User: The target is a DRBM domain-containing protein from the 50 kb inversion clade, possibly just one domain of it, and the binder is a nanobody. Both are numbered sequentially along the chains shown.

Target: MSESCGTAKTSSTQPQTEKGMKKGTARSNLYEICGANHWKTPIFECCKVEGPSHKRMFTFKVIIEIEASRNTIECYGAPRPKKKEAADDAAEGALFYLKHIGCAVKNQ

Starting design: QVQLVESGGGSVQAGGSLRLSCAASGKTFSISIYGWFRQAPGKEREGVAALKTSSGSTYYADSVKGRFTVSLDNAKNTVYLQMNSLKPEDTALYYCAAVTVYIDSSGTEVFLPYWGQGTQVTVSA

The two are predicted to dock like this:
């Protein structure tokens, strides 16, 4: 069974949700889309930690509130050995969904 | 969970055709969207085509409309991308993607996307 991400103190408060990312990452693209649509800033949370301490894998989810549908969306990424990679994986999935429901998201 | 395996990539001259396949296994009945993405060296991954399993509705990037067709064989849980009139700019690693969606007890839509490992398509001038 997986462990919670509670041991990762730097990501739980979302101090890095708006900045600190490379240009062109999936996360940066998601922030731009949410900003362009006037949605709340997406929230990234580490939701699972698994494996032995020297081979830990992290799973992130991203939480998006879509104003047009009044829905909250949670998109989970795959386990990754680095938190930044795990967060980007979750963002990639969210971008995929948003692009394919384009009629529900008018400003993409 | 869902596993995706792409095949059908290869090399072809401009104007040629290729058909990509993506075989899905696991909890395939829960898949609500199949998609094809591609990534060329030095570029971001971009969506190419998608198919909603509930309606059969399809979506295409403008750069491929009229040339690419996505389809699904439900009996085989296999999604295809037929690529015609290929151009050098179509050269990329092509990924199959699937999204399972459910609504939890709080009313939140939870998205679980799955990706294949990709298949290379190379189009020479």
């Amino acid at each position: 069974m997986s462990e919670s991400c509670g041991t990762a103190k730097t990501s739980s408060t979302q101090p890095q949700t708006e900045k600190g990312m490379k240009k062109g990452t999936a996360r940066s693209n998601l922030y731009e889309i949410c900003g362009a649509n006037h949605w709340k800033t997406p929230i990234f949370e580490c939701c699972k930690v698994e494996g032995p301490s020297h081979k830990r894998m992290f799973t992130f989810k991203v939480i998006i509130e879509i104003e047009a549908s009044r829905n909250t969306i949670e998109c989970y990424g795959a386990p990754r050995p680095k938190k930044k990679e795990a967060a980007d994986d979750a963002a990639e999935g969210a971008l995929f969904y948003l692009k394919h429901i384009g009629c529900a998201v008018k400003n993409q | 969970q869902v596993q995706l395996v792409e095949s059908g990539g290869g090399s072809v001259q401009a104007g040629g055709s290729l058909r990509l396949s993506c075989a899905a296994s696991g909890k395939t009945f829960s898949i609500s969207i199949y998609g094809w993405f591609r990534q060329a060296p030095g570029k971001e991954r971009e969506g190419v085509a998608a198919l909603k399993t509930s309606s059969g509705s399809t979506y295409y990037a403008d750069s491929v409309k009229g040339r690419f067709t996505v389809s699904l064989d439900n009996a085989k849980n296999t999604v295809y991308l037929q690529m015609n009139s290929l151009k050098p700019e179509d050269t990329a690693l092509y990924y199959c993607a699937a999204v399972t969606v459910y609504i939890d007890s709080s009313g939140t839509e939870v998205f679980l996307p799955y990706w294949g490992q990709g298949t290379q398509v190379t189009v020479s001038a």

How does this design sit on the target?

Advisor: The prediction finds no reliable placement, so its residues have no contacts to assign. Every structure and effect here comes from comparing computed complexes, and none is measured. Each variant is judged against the parent, the best design so far.

User: Take the binder with tryptophan in place of Ile33 in CDR1, plus methionine in place of Ala97 and asparagine in place of Thr108 in CDR3. Do you estimate that this strengthens, weakens or preserves binding?

Advisor: Weakens, by this estimate. Two side chains grow and the third stays polar, but with no settled pose, contacts cannot explain the loss.

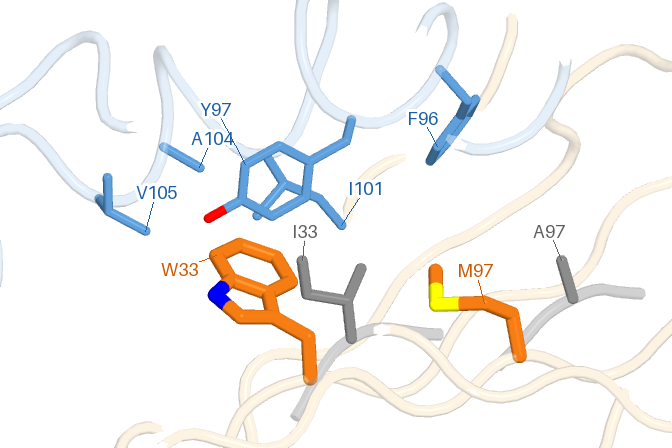
Tryptophan at binder position 33 and methionine at 97 appear with target Phe96, Tyr97 and Ile101, with old side chains gray, new ones orange and target residues blue. Here and below, any dashes link polar atoms that lie close in one sampled model; the text follows the consensus of the predictions, so the two can differ.

User: Would you expect aspartate in place of Val99 and asparagine in place of Thr108, both in CDR3, to help the binder engage?

Advisor: No, they should hinder engagement, and the placement stays uncertain. Burying a charge where valine sits could be costly, though that is conjecture.

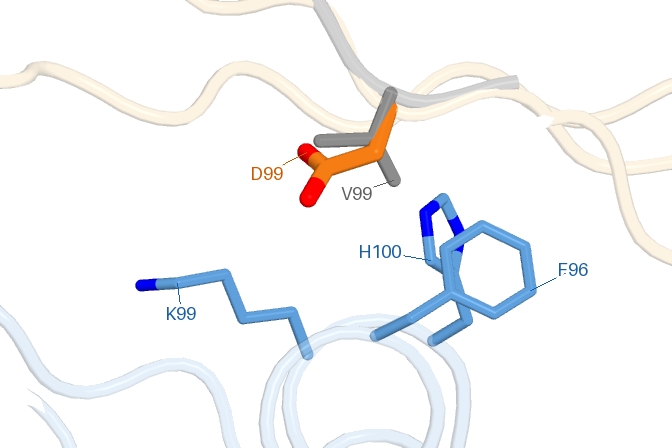
Aspartate at binder position 99 appears with target Phe96, Lys99 and His100, the old binder overlaid on the new pose.

User: With lysine in place of Pro113 in CDR3, is this a worse binder than the parent?

Advisor: Yes, it is predicted to bind worse. Lysine frees the backbone and adds a positive charge, but no dependable pose emerges to show which matters.

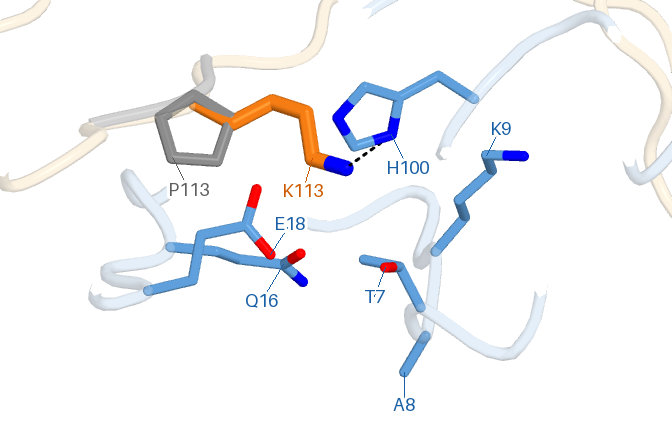
Lysine at binder position 113 appears with target Lys9, Gln16 and Glu18, the old binder overlaid on the new pose.

User: Do phenylalanine in place of Gly35 in CDR1, with leucine in place of Glu109 and histidine in place of Val110 in CDR3, make the association less stable?

Advisor: Yes, the modelled association becomes less stable. The binder still has no clear seat, and the three effects cannot be separated.

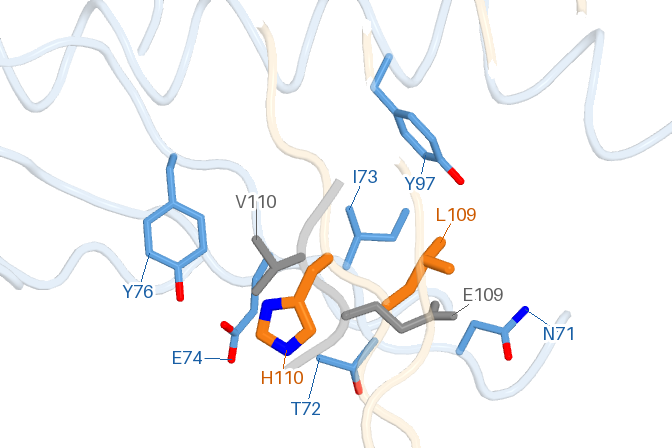
Leucine at binder position 109 and histidine at 110 appear with target Ile73, Glu74, Tyr76 and Tyr97.

User: Would leucine in place of Tyr59 in CDR2 and asparagine in place of Leu112 in CDR3 hurt the binder's grip?

Advisor: Yes, they are expected to weaken it. The pair gives up an aromatic ring and makes another position polar, but no trustworthy contacts link either to the result.

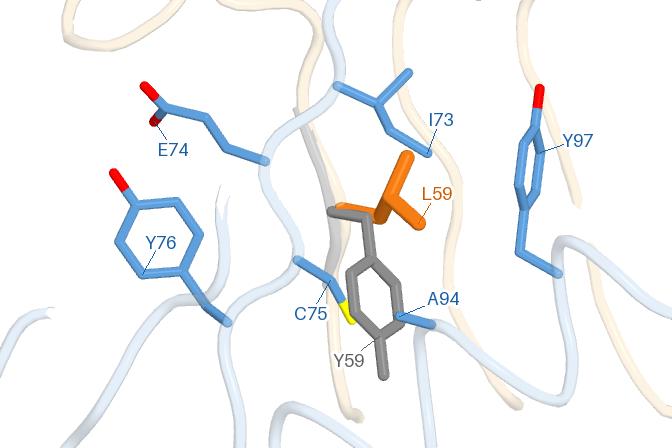
Leucine at binder position 59 appears with target Ile73, Cys75 and Tyr97, the old binder overlaid on the new pose.

User: Do phenylalanine in place of Val99 and tryptophan in place of Val110 represent an improvement?

Advisor: No, a predicted regression. The extra aromatic bulk in CDR3 leaves the pose unresolved.

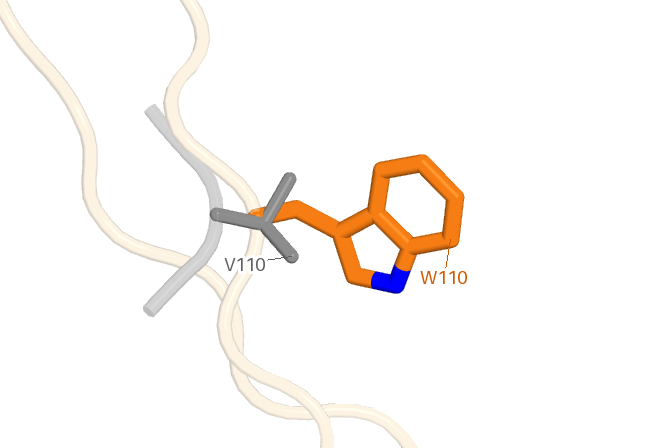
Tryptophan at binder position 110 appears with the old binder overlaid on the new pose and no target residue near enough to draw.

User: What is your estimate for leucine in place of each of Ile33, Val99 and Glu109: stronger, weaker or preserved binding?

Advisor: Weaker, by this estimate. The loops become more hydrophobic without finding a definite site, and no single leucine can be blamed.

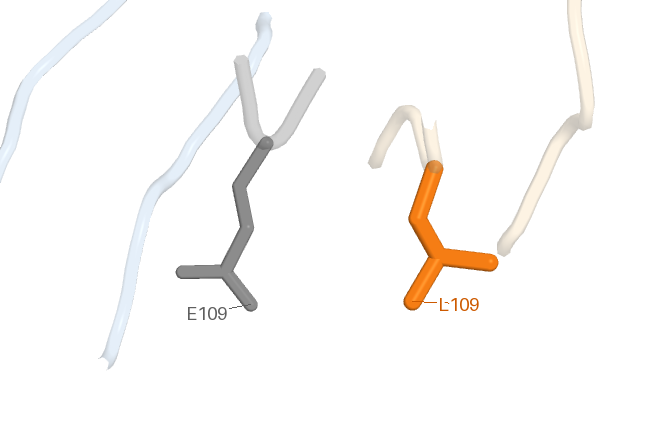
Leucine at binder position 109 appears with the old binder overlaid on the new pose and no target residue within drawing range.

User: Would you expect histidine in place of Gly35, alanine in place of Val110 and lysine in place of Phe111 to help engagement?

Advisor: No, they should hinder it. CDR3 loses hydrophobic surface, but without a credible placement the cause stays open.

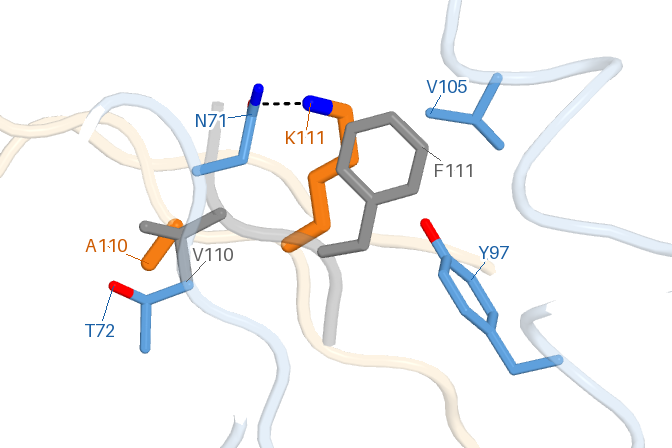
Lysine at binder position 111 and alanine at 110 appear with target Asn71, Thr72 and Tyr97, the old binder overlaid on the new pose.

User: Is the binder worse with isoleucine in place of Leu112?

Advisor: Yes, its computed binding is worse. Only the side chain's branching moves, and the still uncertain pose offers no explanation.

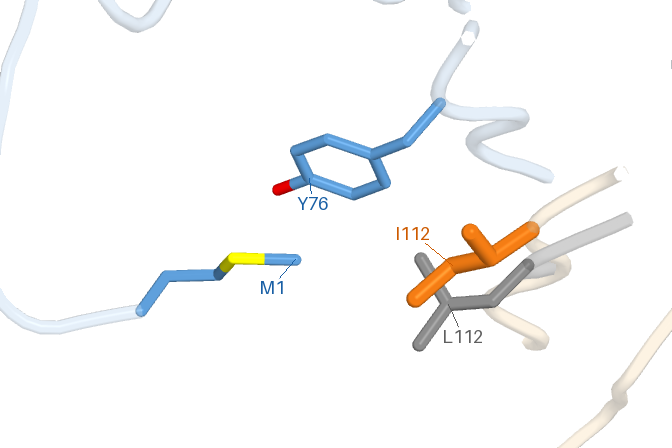
Isoleucine at binder position 112 appears with target Met1 and Tyr76.

User: Does arginine in place of Ile33 make the association less stable?

Advisor: Yes, less stable in the prediction. This long, charged side chain brings no convincing pose either, so the starting design remains the parent.

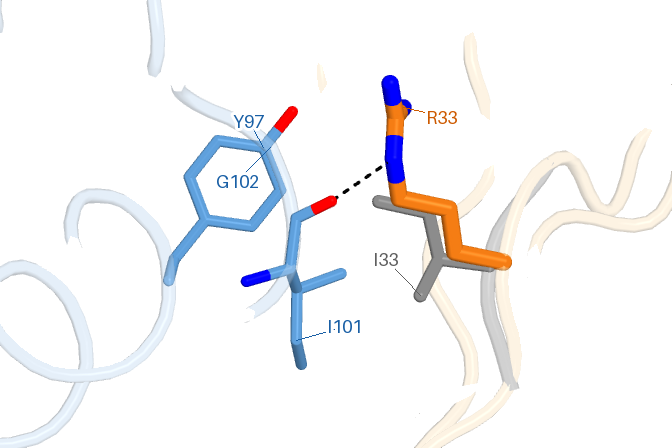
Arginine at binder position 33 appears with target Tyr97, Ile101 and Gly102, the old binder overlaid on the new pose.

User: Would leucine in place of Phe111 and glutamate in place of Leu112 hurt the grip?

Advisor: No, they are predicted to improve it greatly, and a well-defined pose appears. Binder Leu111 nestles against target Ile73 and Cys75 on a strand and Tyr97 on a helix, while its backbone hydrogen-bonds to that of target Glu74 and Tyr76. Binder Glu112 has no consistent contact.

CDR3 seems to pair with the strand's edge, with leucine fitting a hydrophobic groove between strand and helix. Glutamate may suit a more exposed position, so this variant cannot divide the credit. Both mutations carry forward into the new parent.

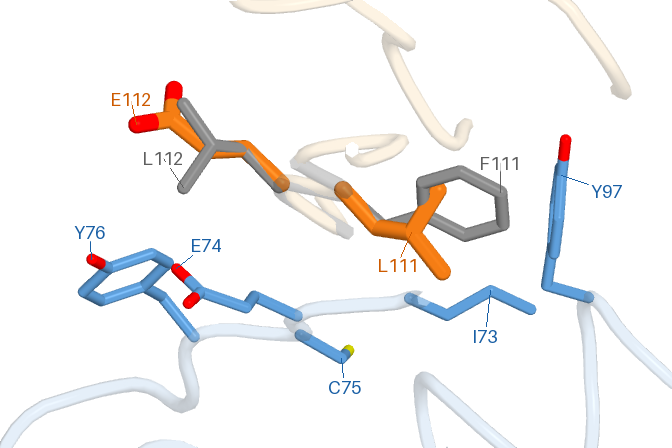
Leucine at binder position 111 and glutamate at 112 appear with target Ile73, Glu74, Cys75, Tyr76 and Tyr97.

User: Binder Ile33 now rests on target Phe96, Tyr97 and His100. Does leucine in place of Ile33 represent an improvement?

Advisor: Yes, a predicted improvement, and it joins the parent. Leu33 keeps target Phe96 and His100 but leaves Tyr97, and binder Lys52 loses touch with target His100. Those losses do not explain a gain, though leucine's shape may sit more comfortably on the helix. The same mutation appears in an earlier losing variant, with different companions and no established pose.

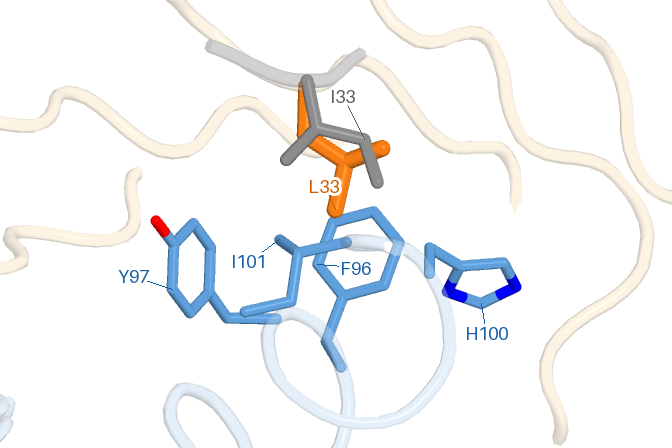
Leucine at binder position 33 appears with target Phe96, Tyr97, His100 and Ile101.

User: Consider alanine in place of Val101, leucine in place of Glu109 and isoleucine in place of Pro113, all in CDR3. Val101 touches target Tyr97. Glu109 lies against and hydrogen-bonds to that tyrosine, and pairs its backbone with target Thr72 and Glu74. Pro113 touches target Cys75 and Gly93. Do you estimate that binding strengthens, weakens or holds?

Advisor: Strengthens greatly, by this estimate, and all three enter the parent. Ala101 still touches target Tyr97. Leu109 keeps the backbone pairing and its packing on Tyr97, giving up the hydrogen bond to that ring while gaining target Ile73. Ile113 contacts target Gly77 and Gly93 and forms a backbone hydrogen bond with Tyr76. Elsewhere, binder Glu112 settles against target Tyr76, and target Asp89 gains a salt bridge from framework Arg45 and a hydrogen bond from framework Trp115.

Plausibly, leucine suits the oily groove, and isoleucine extends the strand pairing with a backbone NH that proline lacks. None of the mutations is isolated, however, and context may matter: on the starting design, variants with Leu109 lose, as does Lys113, which also has that NH.

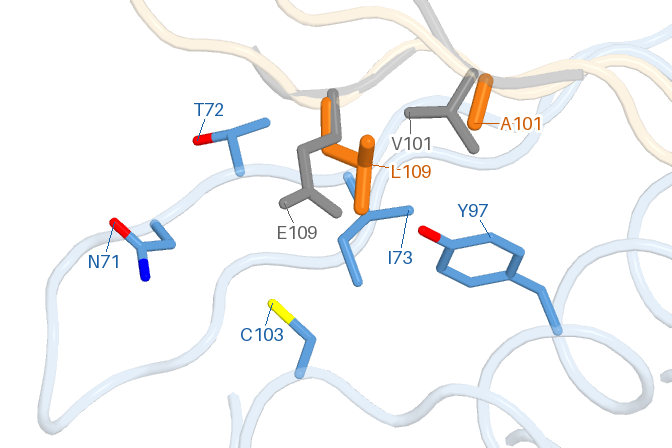
Leucine at binder position 109 and alanine at 101 appear with target Thr72, Ile73 and Tyr97.

User: Binder Leu111 lies against target Ile73, Cys75 and Tyr97, and Ile113 against Gly77 and Gly93, both with backbone bonds to the strand. Would you expect tryptophan in place of Leu111 and tyrosine in place of Ile113 to help?

Advisor: No, they should hinder engagement severely, and the prediction no longer settles on a pose. The rings probably crowd the space between strand and helix, though either or both could be responsible. The parent stays.

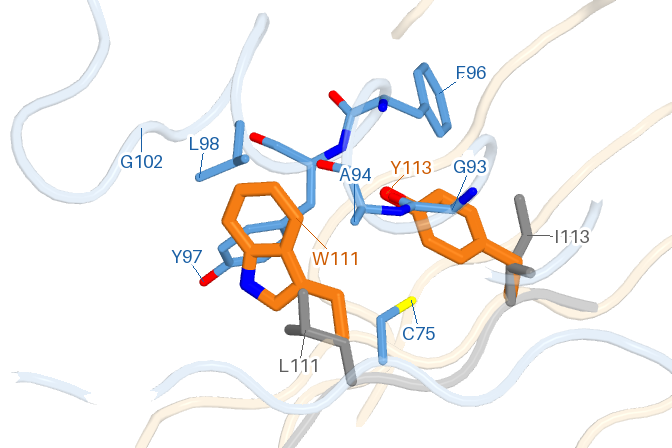
Tyrosine at binder position 113 and tryptophan at 111 appear with target Cys75, Gly93, Ala94 and Tyr97, the variant overlaid on the earlier design's pose.

User: Binder Val110 leans on target Tyr76. Is the binder worse with isoleucine in place of Val110?

Advisor: No, it is predicted to bind about the same. Isoleucine keeps target Tyr76 and also reaches Glu74. This side of the strand is probably open enough that an extra methyl group matters little. The parent keeps valine.

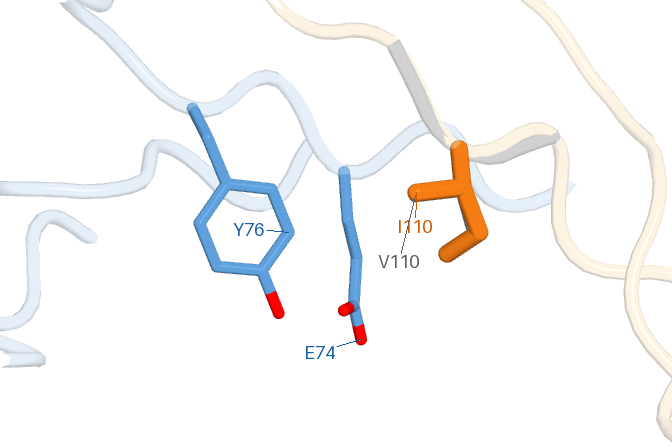
Isoleucine at binder position 110 appears with target Glu74 and Tyr76.

User: Binder Ala97 only grazes target Phe96. Does glycine in place of Ala97 make the association less stable?

Advisor: No, modelled stability is about the same. Glycine makes no lasting contact, which suggests that alanine's faint touch contributes little. The parent keeps alanine.

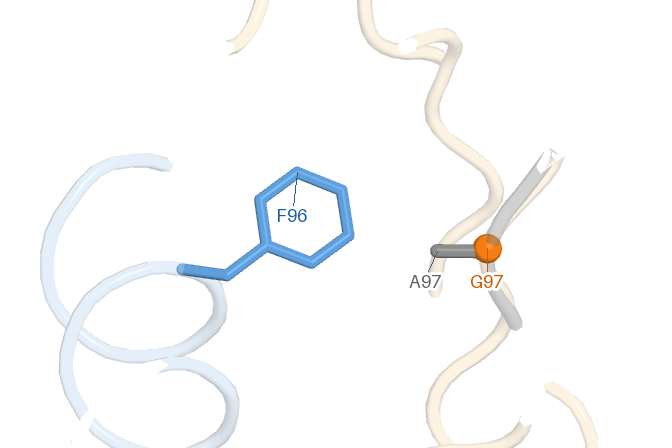
Glycine at binder position 97 appears with target Phe96.

User: Binder Leu111 touches target Ile73, Cys75 and Tyr97 and bonds through its backbone to Glu74 and Tyr76. Would phenylalanine in place of Leu111 hurt the grip?

Advisor: Yes, it is predicted to weaken binding sharply, so leucine stays. Phenylalanine keeps all those contacts and adds target Ala94, so the contacts alone do not explain the drop. The rigid ring likely fits the groove poorly, consistent with the tryptophan variant. This lone reversal also suggests that leucine matters in the earlier gain alongside Glu112.

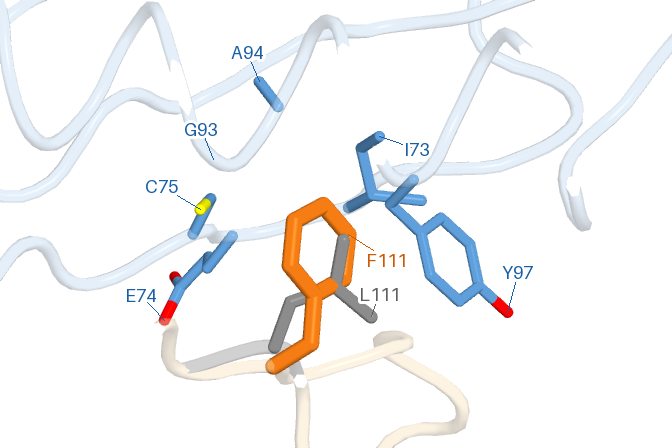
Phenylalanine at binder position 111 appears with target Ile73, Cys75, Ala94 and Tyr97.

User: Which design is best overall, and what does this target want?

Advisor: The best carries Leu33, Ala101, Leu109, Leu111, Glu112 and Ile113. It has a confidently modelled interface and is predicted to bind far better than the start.

Final design: QVQLVESGGGSVQAGGSLRLSCAASGKTFSISLYGWFRQAPGKEREGVAALKTSSGSTYYADSVKGRFTVSLDNAKNTVYLQMNSLKPEDTALYYCAAVTAYIDSSGTLVLEIYWGQGTQVTVSA

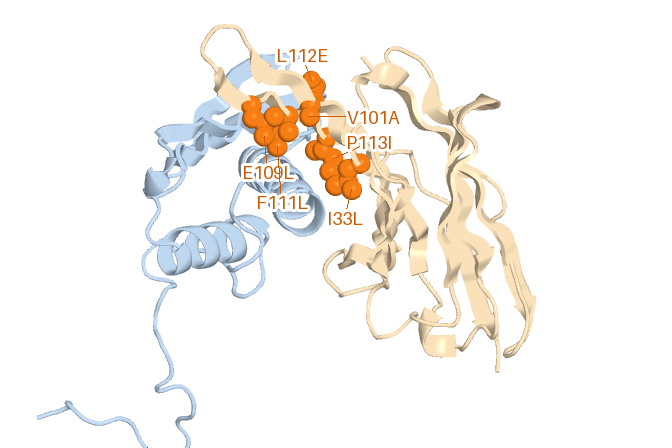
The whole final complex shows the target in pale blue and the binder in pale orange, with side chains that differ from the start as orange spheres.

The predictions favor a CDR3 that pairs with the target's strand from Thr72 to Tyr76 through the backbones of binder positions 109, 111 and 113, with aliphatic side chains at each. Leucine at 111, against target Ile73, Cys75 and Tyr97, has the clearest support. Leu109, Ile113, the small Ala101 and the polar Glu112 are supported only in combination.

On the target's helix, they favor leucine at binder position 33, which in the final model meets Phe96, His100 and Ile101. Binder Phe37, Ala50 and Val99 also cover target Phe96, and binder Tyr59 hydrogen-bonds to target Lys99. Binder Arg45 forms salt bridges with target Asp89 and Glu92, despite the nearby like charge of Arg80, and binder Trp115 meets the same acidic pair.

Binder position 110 tolerates valine or isoleucine, and 97 alanine or glycine. The predictions argue against an aromatic ring at 111, alone or with another at 113: this groove appears to reward fit over bulk.